# Fitting an antibody to a halobacterial output domain

How can an antibody complement a surface that mixes aromatic rings, small side chains and charged groups across strands and loops? This site on the halobacterial output domain-containing protein of *Halobaculum salinum* poses that problem. All structures and outcomes here are computed, not measured.

Target: MDSHPPNSSAPPADGRQARTPNTYHVRHDPAGAADVTTTVVHALADAMGTDVTGIEFSLHDSVDPEALDRLFAPRDDGTPRPPGHVAFSVEGYRVTVYSGGDIAITPPRTSPCG

Starting antibody Fv: VH: QVQLQQSGAELVRPGTSVKISCKASGYDFTYTFIGWVKQRPGHGLEWIGDILFAFGPGNYNEKFKGKATLTADTSSSTAYMQLSSLTSEDSAVYFCATKDGTLDYWGQGTTLTVSS VL: DIQMTQSSSSFSVSLGDRTTITCKASEDIKKFLAWFQQKPGNAPRLLISGASNLETGVPSRFSGSGSGKDYTLSITSLQTEDVATYYCQQDKSVTLTFGGGTKLEIK

Predicted complex (target, then binder):
């Protein structure tokens, strides 16, 4: 980084473009063999650039795994649940899991030169 | 460039409902959360909830469940907030804003006056 | 809900002075904290995210710091355009909450 006086009129190198939202979508198959927790763990690992082991521990701190499972389970009397969702944060990542199997993951906001 | 254009000011009677719109432009908002914020004079800012254009239902502050209903129409890039059973406590300026980690681009605000 | 407290509702300051605005969270928010500036008749403007990350286009005389429950916004060399109300806001939780605001006034 160049060392220049404060308040200079230098071009806004890191801010020259409008910030675009970075929420991305992952699809979980509710009829598939893997549970939704597995899909979330892998999606977060991909988003964070890390392995799944540390994320499993962080996820258990952030959300009740049974709440995620209940999102896709029938009621005790066998009737379908109404459409719903669960929203939580893991290491600053907002995760929203919709009952249809769609998952939205929003990374934490960061400054480019932080 | 990102713009959020809100519908105009509303003057309504208690016990009625109102629907405020927030039209987004400047890029593809399919996977953008739109948040809603209430501001009364002297009471600061309160987060009402947010909604993702691609999917519903909205996420709500517990204080506003039953009062606010958030919807979105991806094809028109417009988010909506309906406020029901209006009272004088609902008189405020209401903002929509994009949510990218935190609230980023804001609409101009919609003033709601509930007058008996 | 995470409660955010700004203990001072207003400050009277002189142009050119250094000013510090404080914000306290009811629990550790791990630097998931934003600062907003609002002038009368306008929407809030995001100044700082992640406790210390200055947003694009915000003058360098603004800075943020803090960790855990305690956070500060600093303005060095106050300008007339900095007269506004400042809000902190946590985004550690999916339920966002704001501080009550701190209004800067000119002496």
């Amino acid at each position: 980084m160049d060392s220049h006086p404060p308040n200079s009129s230098a071009p806004p190198a890191d801010g020259r473009q409008a910030r675009t939202p970075n929420t991305y979508h992952v699809r979980h198959d509710p009829a598939g063999a893997a549970d939704v927790t597995t899909t979330v763990v892998h999606a977060l690992a991909d988003a964070m650039g890390t392995d799944v082991t540390g994320i499993e521990f962080s996820l258990h701190d952030s959300v009740d795994p049974e709440a995620l499972d209940r999102l896709f389970a029938p009621r005790d009397d066998g009737t379908p649940r109404p459409p719903g969702h669960v929203a939580f944060s893991v290491e600053g990542y907002r995760v929203t899991v919709y009952s249809g199997g769609d998952i939205a993951i929003t990374p934490p906001r960061t400054s480019p030169c932080g | 460039q990102v713009q959020l254009q809100q519908s105009g000011a509303e003057l309504v009677r208690p016990g009625t409902s109102v629907k405020i719109s927030c039209k987004a432009s400047g890029y593809d908002f399919t996977y953008t959360f739109i948040g809603w914020v209430k501001q009364r004079p002297g009471h600061g800012l309160e987060w009402i909830g947010d909604i993702l254009f691609a999917f519903g239902p909205g996420n709500y502050n517990e204080k506003f469940k039953g009062k606010a209903t958030l919807t979105a129409d991806t094809s028109s890039s417009t988010a909506y907030m309906q406020l029901s059973s209006l009272t004088s406590e609902d008189s405020a300026v209401y903002f929509c804003a994009t949510k990218d980690g935190t609230l980023d681009y804001w609409g101009q605000g919609t003033t709601l006056t509930v007058s008996s | 809900d995470i409660q955010m407290t700004q203990s001072s509702s207003s400050f009277s300051v002189s142009l050119g002075d250094r000013t510090t605005i404080t914000c306290k969270a009811s629990e550790d928010i791990k630097k998931f904290l934003a600062w907003f500036q609002q002038k009368p008749g306008n929407a809030p403007r995001l100044l700082i995210s992640g406790a210390s990350n200055l947003e694009t286009g915000v003058p360098s005389r603004f800075s943020g710091s803090g960790s855990g429950k305690d956070y500060t916004l600093s303005i060095t060399s106050l300008q007339t355009e900095d007269v506004a109300t400042y809000y902190c806001q946590q985004d550690k939780s999916v339920t966002l909450t704001f501080g009550g605001g701190t209004k800067l006034e000119i002496k």

Numbering is sequential along each chain. Binder residues carry VH or VL; all others are the target's. Each variant is made from, and compared with, the best design so far.

## CDR-H2 and the target's strands

Problem: What do VH F55P and VH D104L do together?

Solution: The predicted effect is strongly negative. Originally, VH F55 lies against H25, Y98 and D102, while VH D104 forms a salt bridge with R109. The variant cannot be placed reliably, and losing either the ring or the charge could be responsible.

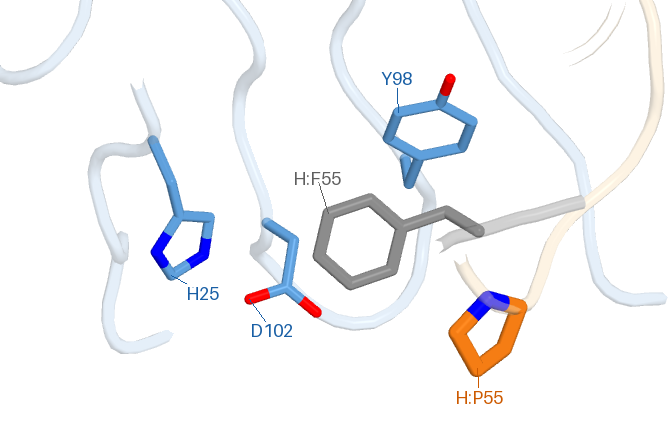
VH F55P overlaid on the earlier pose near target H25, Y98 and D102, with the old side chain gray, the new orange and target residues blue. Only one of the repeated predictions is pictured each time, with dashes for its possible hydrogen bonds; some don't hold up in repeat predictions, and the text doesn't count them.

Problem: How do VH F55V and VH P57I fare?

Solution: The calculation favors them, and both are kept. VH V55 gives up H25 but retains Y98 and D102, while VH I57 adds Y98 to proline's contact with H85. Branched aliphatic side chains may fit well around the tyrosine ring.

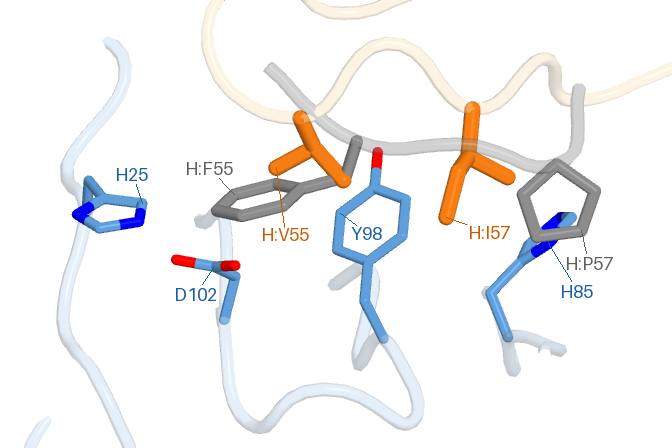
VH F55V and VH P57I with target H25, H85, Y98 and D102.

Problem: What follows from VH I57M with VL L96Q?

Solution: The modelled interaction gets weaker. Methionine keeps Y98 but trades H85 for G84, perhaps fitting less snugly. Neither residue at VL 96 touches the target consistently, though an indirect effect remains possible.

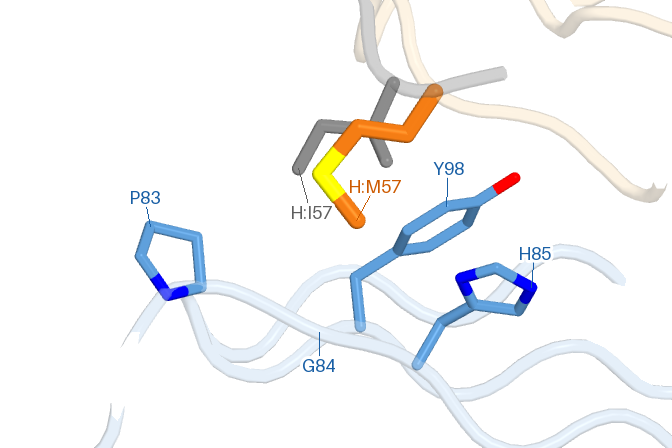
VH I57M with target P83, G84, H85 and Y98.

Problem: What about VH Y31L with VH V55Y?

Solution: This is a far poorer predicted binder, with no dependable pose. Beforehand, VH Y31 rests on H25, and VH V55 on Y98 and D102. Losing one ring or adding the other may disturb this packing.

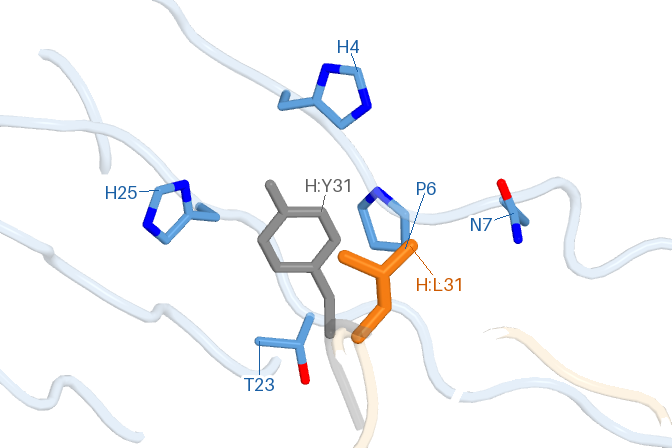
VH Y31L overlaid on the earlier pose near target H4, P6, N7, T23 and H25.

## Across the VH and VL loops

Problem: How do VH D100K and VL E55A affect the interface?

Solution: They are heavily disfavored by the calculation, and no reliable pose emerges. VH D100 normally pairs with R19 and R109, and VL E55 with R109. Removing both acids and placing lysine beside arginines probably turns attraction into repulsion.

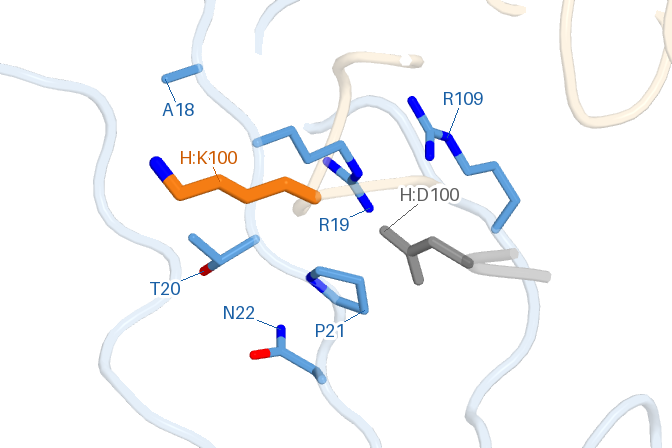
VH D100K overlaid on the earlier pose near target R19, P21, N22 and R109.

Problem: What happens with VH F53P and VH I57V?

Solution: The modelled interaction gets stronger, and both carry forward. VH 57 keeps Y98 and releases H85, while VH 53 has no lasting contact before or after. The pose shifts: VH N59 packs against H85 and hydrogen-bonds to Y98, and VH K99 is no longer close to the like-charged R94. This rearrangement may explain the gain, but neither mutation can take sole credit.

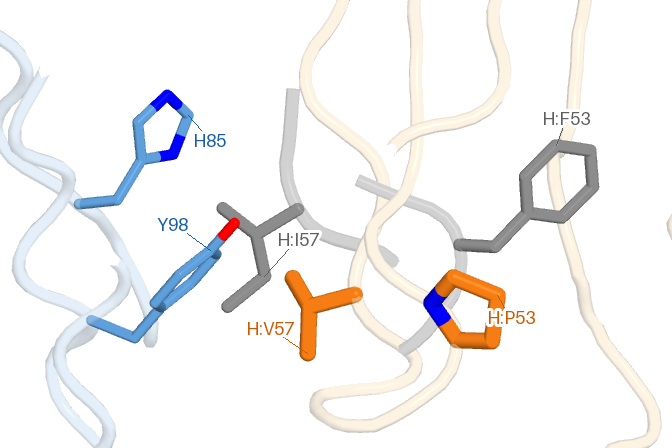
VH I57V and VH F53P with target H85 and Y98.

Problem: How does VH D28K with VH V57Y compare?

Solution: The predicted effect is large and negative. VH 28 loses its faint touch on T20, and VH 57 still meets Y98, but in a shifted pose. Tyrosine's bulk may force that move, although the charge reversal could also matter.

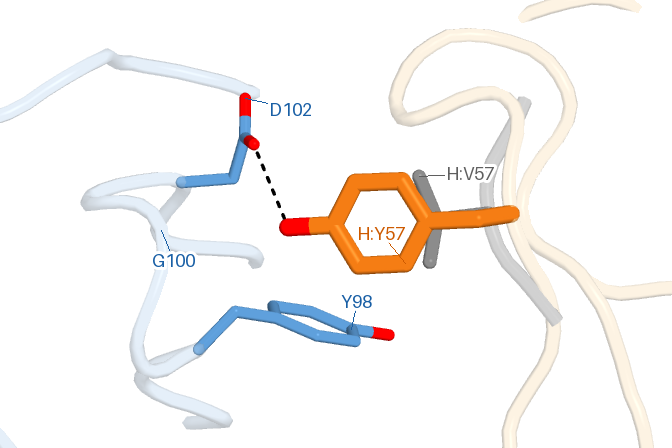
VH V57Y near target Y98, G100 and D102, with the old binder overlaid on the new pose.

Problem: What does VL V94I do alone?

Solution: It gives a poorer predicted binder. Both side chains rest on A87, so local contacts do not explain the result. Elsewhere, the salt bridge between VH D104 and R16 disappears, which may contribute.

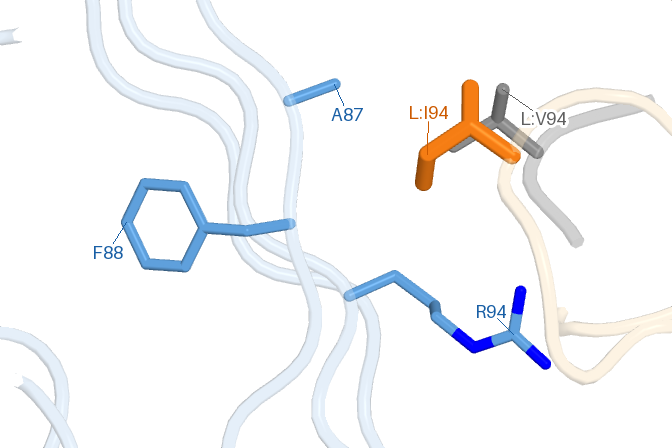
VL V94I with target A87, F88 and R94.

## Around CDR-H3

Problem: What is the effect of VH D28E with VH D100L?

Solution: The modelled interaction gets much weaker, and the pose becomes uncertain. VH D28 only grazes T20, whereas VH D100 pairs with R19 and R109, touches N22 and makes a backbone hydrogen bond with R109. Leucine cannot form salt bridges, making it the likelier cause.

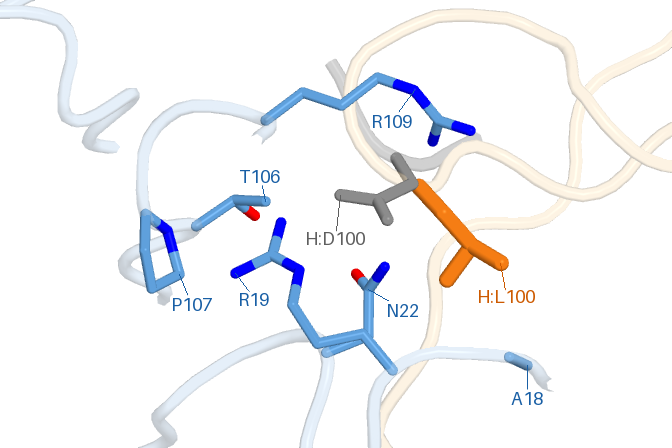
VH D100L overlaid on the earlier pose near target R19, N22, T106 and R109.

Problem: And VH D100V by itself?

Solution: The calculation strongly disfavors it. Valine loses the arginine contacts and merely brushes N22, and the pose shifts. This variant isolates the position, and together with the lysine and leucine variants it suggests that negative charge matters here.

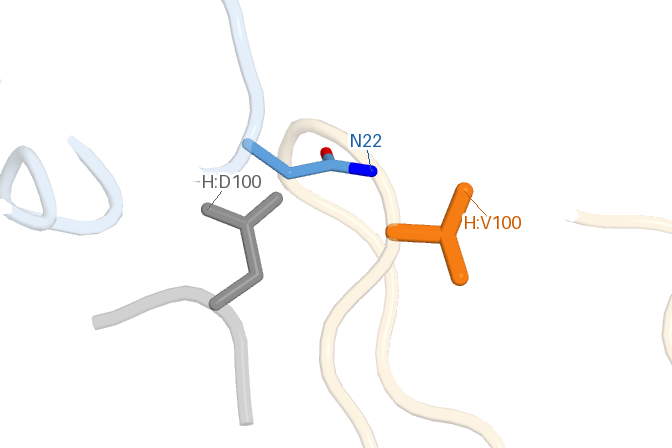
VH D100V near target N22, with the old binder overlaid on the new pose.

Problem: What does the neighboring VH K99V do?

Solution: The predicted effect is positive, and the mutation is kept. Lysine grazes N22, and valine grazes T106. Elsewhere, VH D50 replaces VL D91 as the salt-bridge partner of R94, and VL F32 gains E91 and P108, while VH N59 loses its hydrogen bond to Y98. The same gains accompany VH D100V, so they cannot be the whole explanation. Removing a positive charge near an arginine-rich surface plausibly helps.

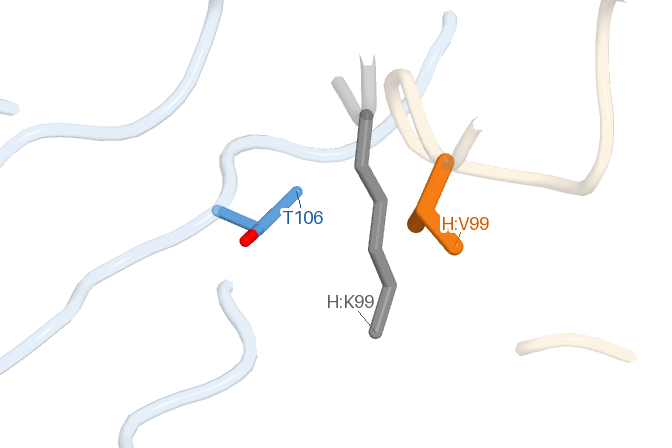
VH K99V with target T106.

## CDR-H1 beside CDR-H2

Problem: How do VH F33W and VH V55F fare together?

Solution: They make a much poorer predicted binder. VH 33 leaves T23 and A104 for R94, T96 and T106, hydrogen-bonding to the last. VH 55 adds H25 and A104 to Y98 and D102. However, VH D100 loses N22, VH T102 loses R109 and VL F32 loses P108, suggesting that the larger rings gain contacts at other loops' expense.

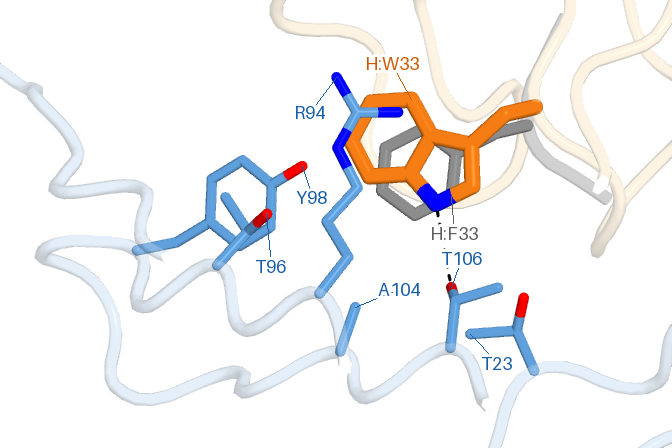
VH F33W with target T23, R94, T96, Y98, A104 and T106.

Problem: What about VH F33M with VH V57L?

Solution: The predicted effect is strongly negative. Where phenylalanine sits against T23 and A104, methionine only skims T23, Y98 and T106. Leucine keeps Y98 and adds P83. Lost aromatic packing is a plausible cause, though leucine may share the blame.

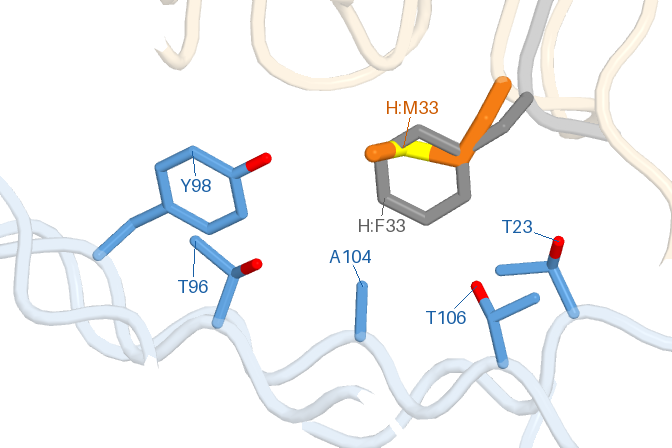
VH F33M with target T23, T96, Y98, A104 and T106.

Problem: What happens when VH F33W accompanies VH A54V?

Solution: The modelled interaction gets far weaker. Tryptophan again trades T23 and A104 for R94, T96 and T106, while VH V54 newly reaches H25. CDR-H3 again loses packing on N22 and R109. The repetition points toward tryptophan without isolating it.

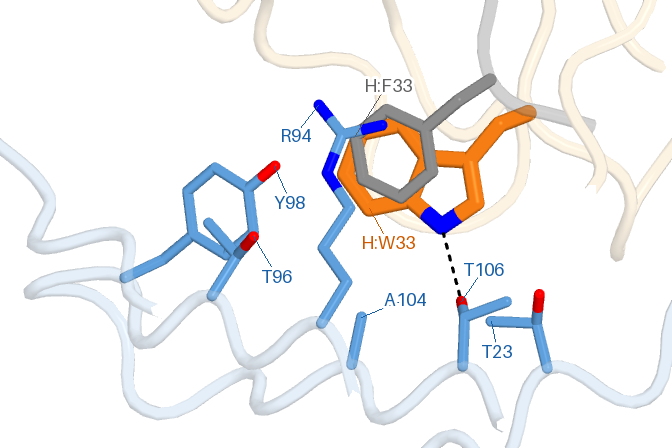
VH F33W with target T23, R94, T96, Y98, A104 and T106.

## The VL side

Problem: How does VL N53T with VL V94I compare?

Solution: Predicted binding is essentially unchanged, and neither mutation is kept. VL 53 still touches T110 but loses its hydrogen bond, while VL 94 adds R94 to A87 and F88. These changes may offset each other. Since VL V94I alone is disfavored in an earlier design, its effect may depend on context.

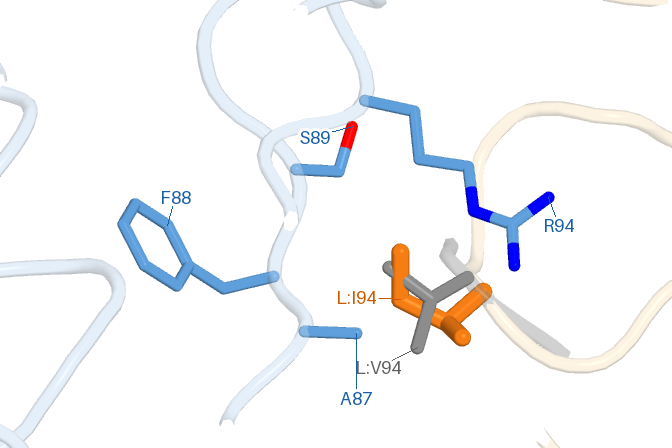
VL V94I with target A87, F88, S89 and R94.

## The whole interface

The best design overall is the VH K99V variant, carrying VH F53P, F55V, P57V and K99V relative to the start. It is a far better predicted binder than the starting antibody, with a confidently modelled interface.

Final design: VH: QVQLQQSGAELVRPGTSVKISCKASGYDFTYTFIGWVKQRPGHGLEWIGDILPAVGVGNYNEKFKGKATLTADTSSSTAYMQLSSLTSEDSAVYFCATVDGTLDYWGQGTTLTVSS VL: DIQMTQSSSSFSVSLGDRTTITCKASEDIKKFLAWFQQKPGNAPRLLISGASNLETGVPSRFSGSGSGKDYTLSITSLQTEDVATYYCQQDKSVTLTFGGGTKLEIK

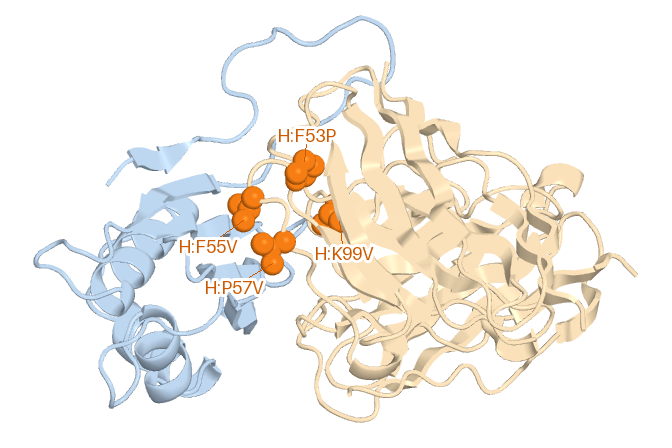
The final complex, with the target pale blue, the binder pale orange and side chains that differ from the start as orange spheres.

The predictions favor acids facing the target's arginines. The clearest case is VH D100 with R19 and R109. The final model also pairs VH D104 with R16 and R109, VL E55 with R109, and VH D50 with R94. At VH 99, valine is preferred to lysine.

On the strands, the predictions favor compact valines at VH 55 and 57 against Y98, with phenylalanine retained at VH 33 and tyrosine at VH 31, although these preferences come from paired mutations. They argue against removing the acid at VH 100, putting tryptophan or methionine at VH 33, or enlarging the CDR-H2 valines, even when the extra bulk brings new contacts.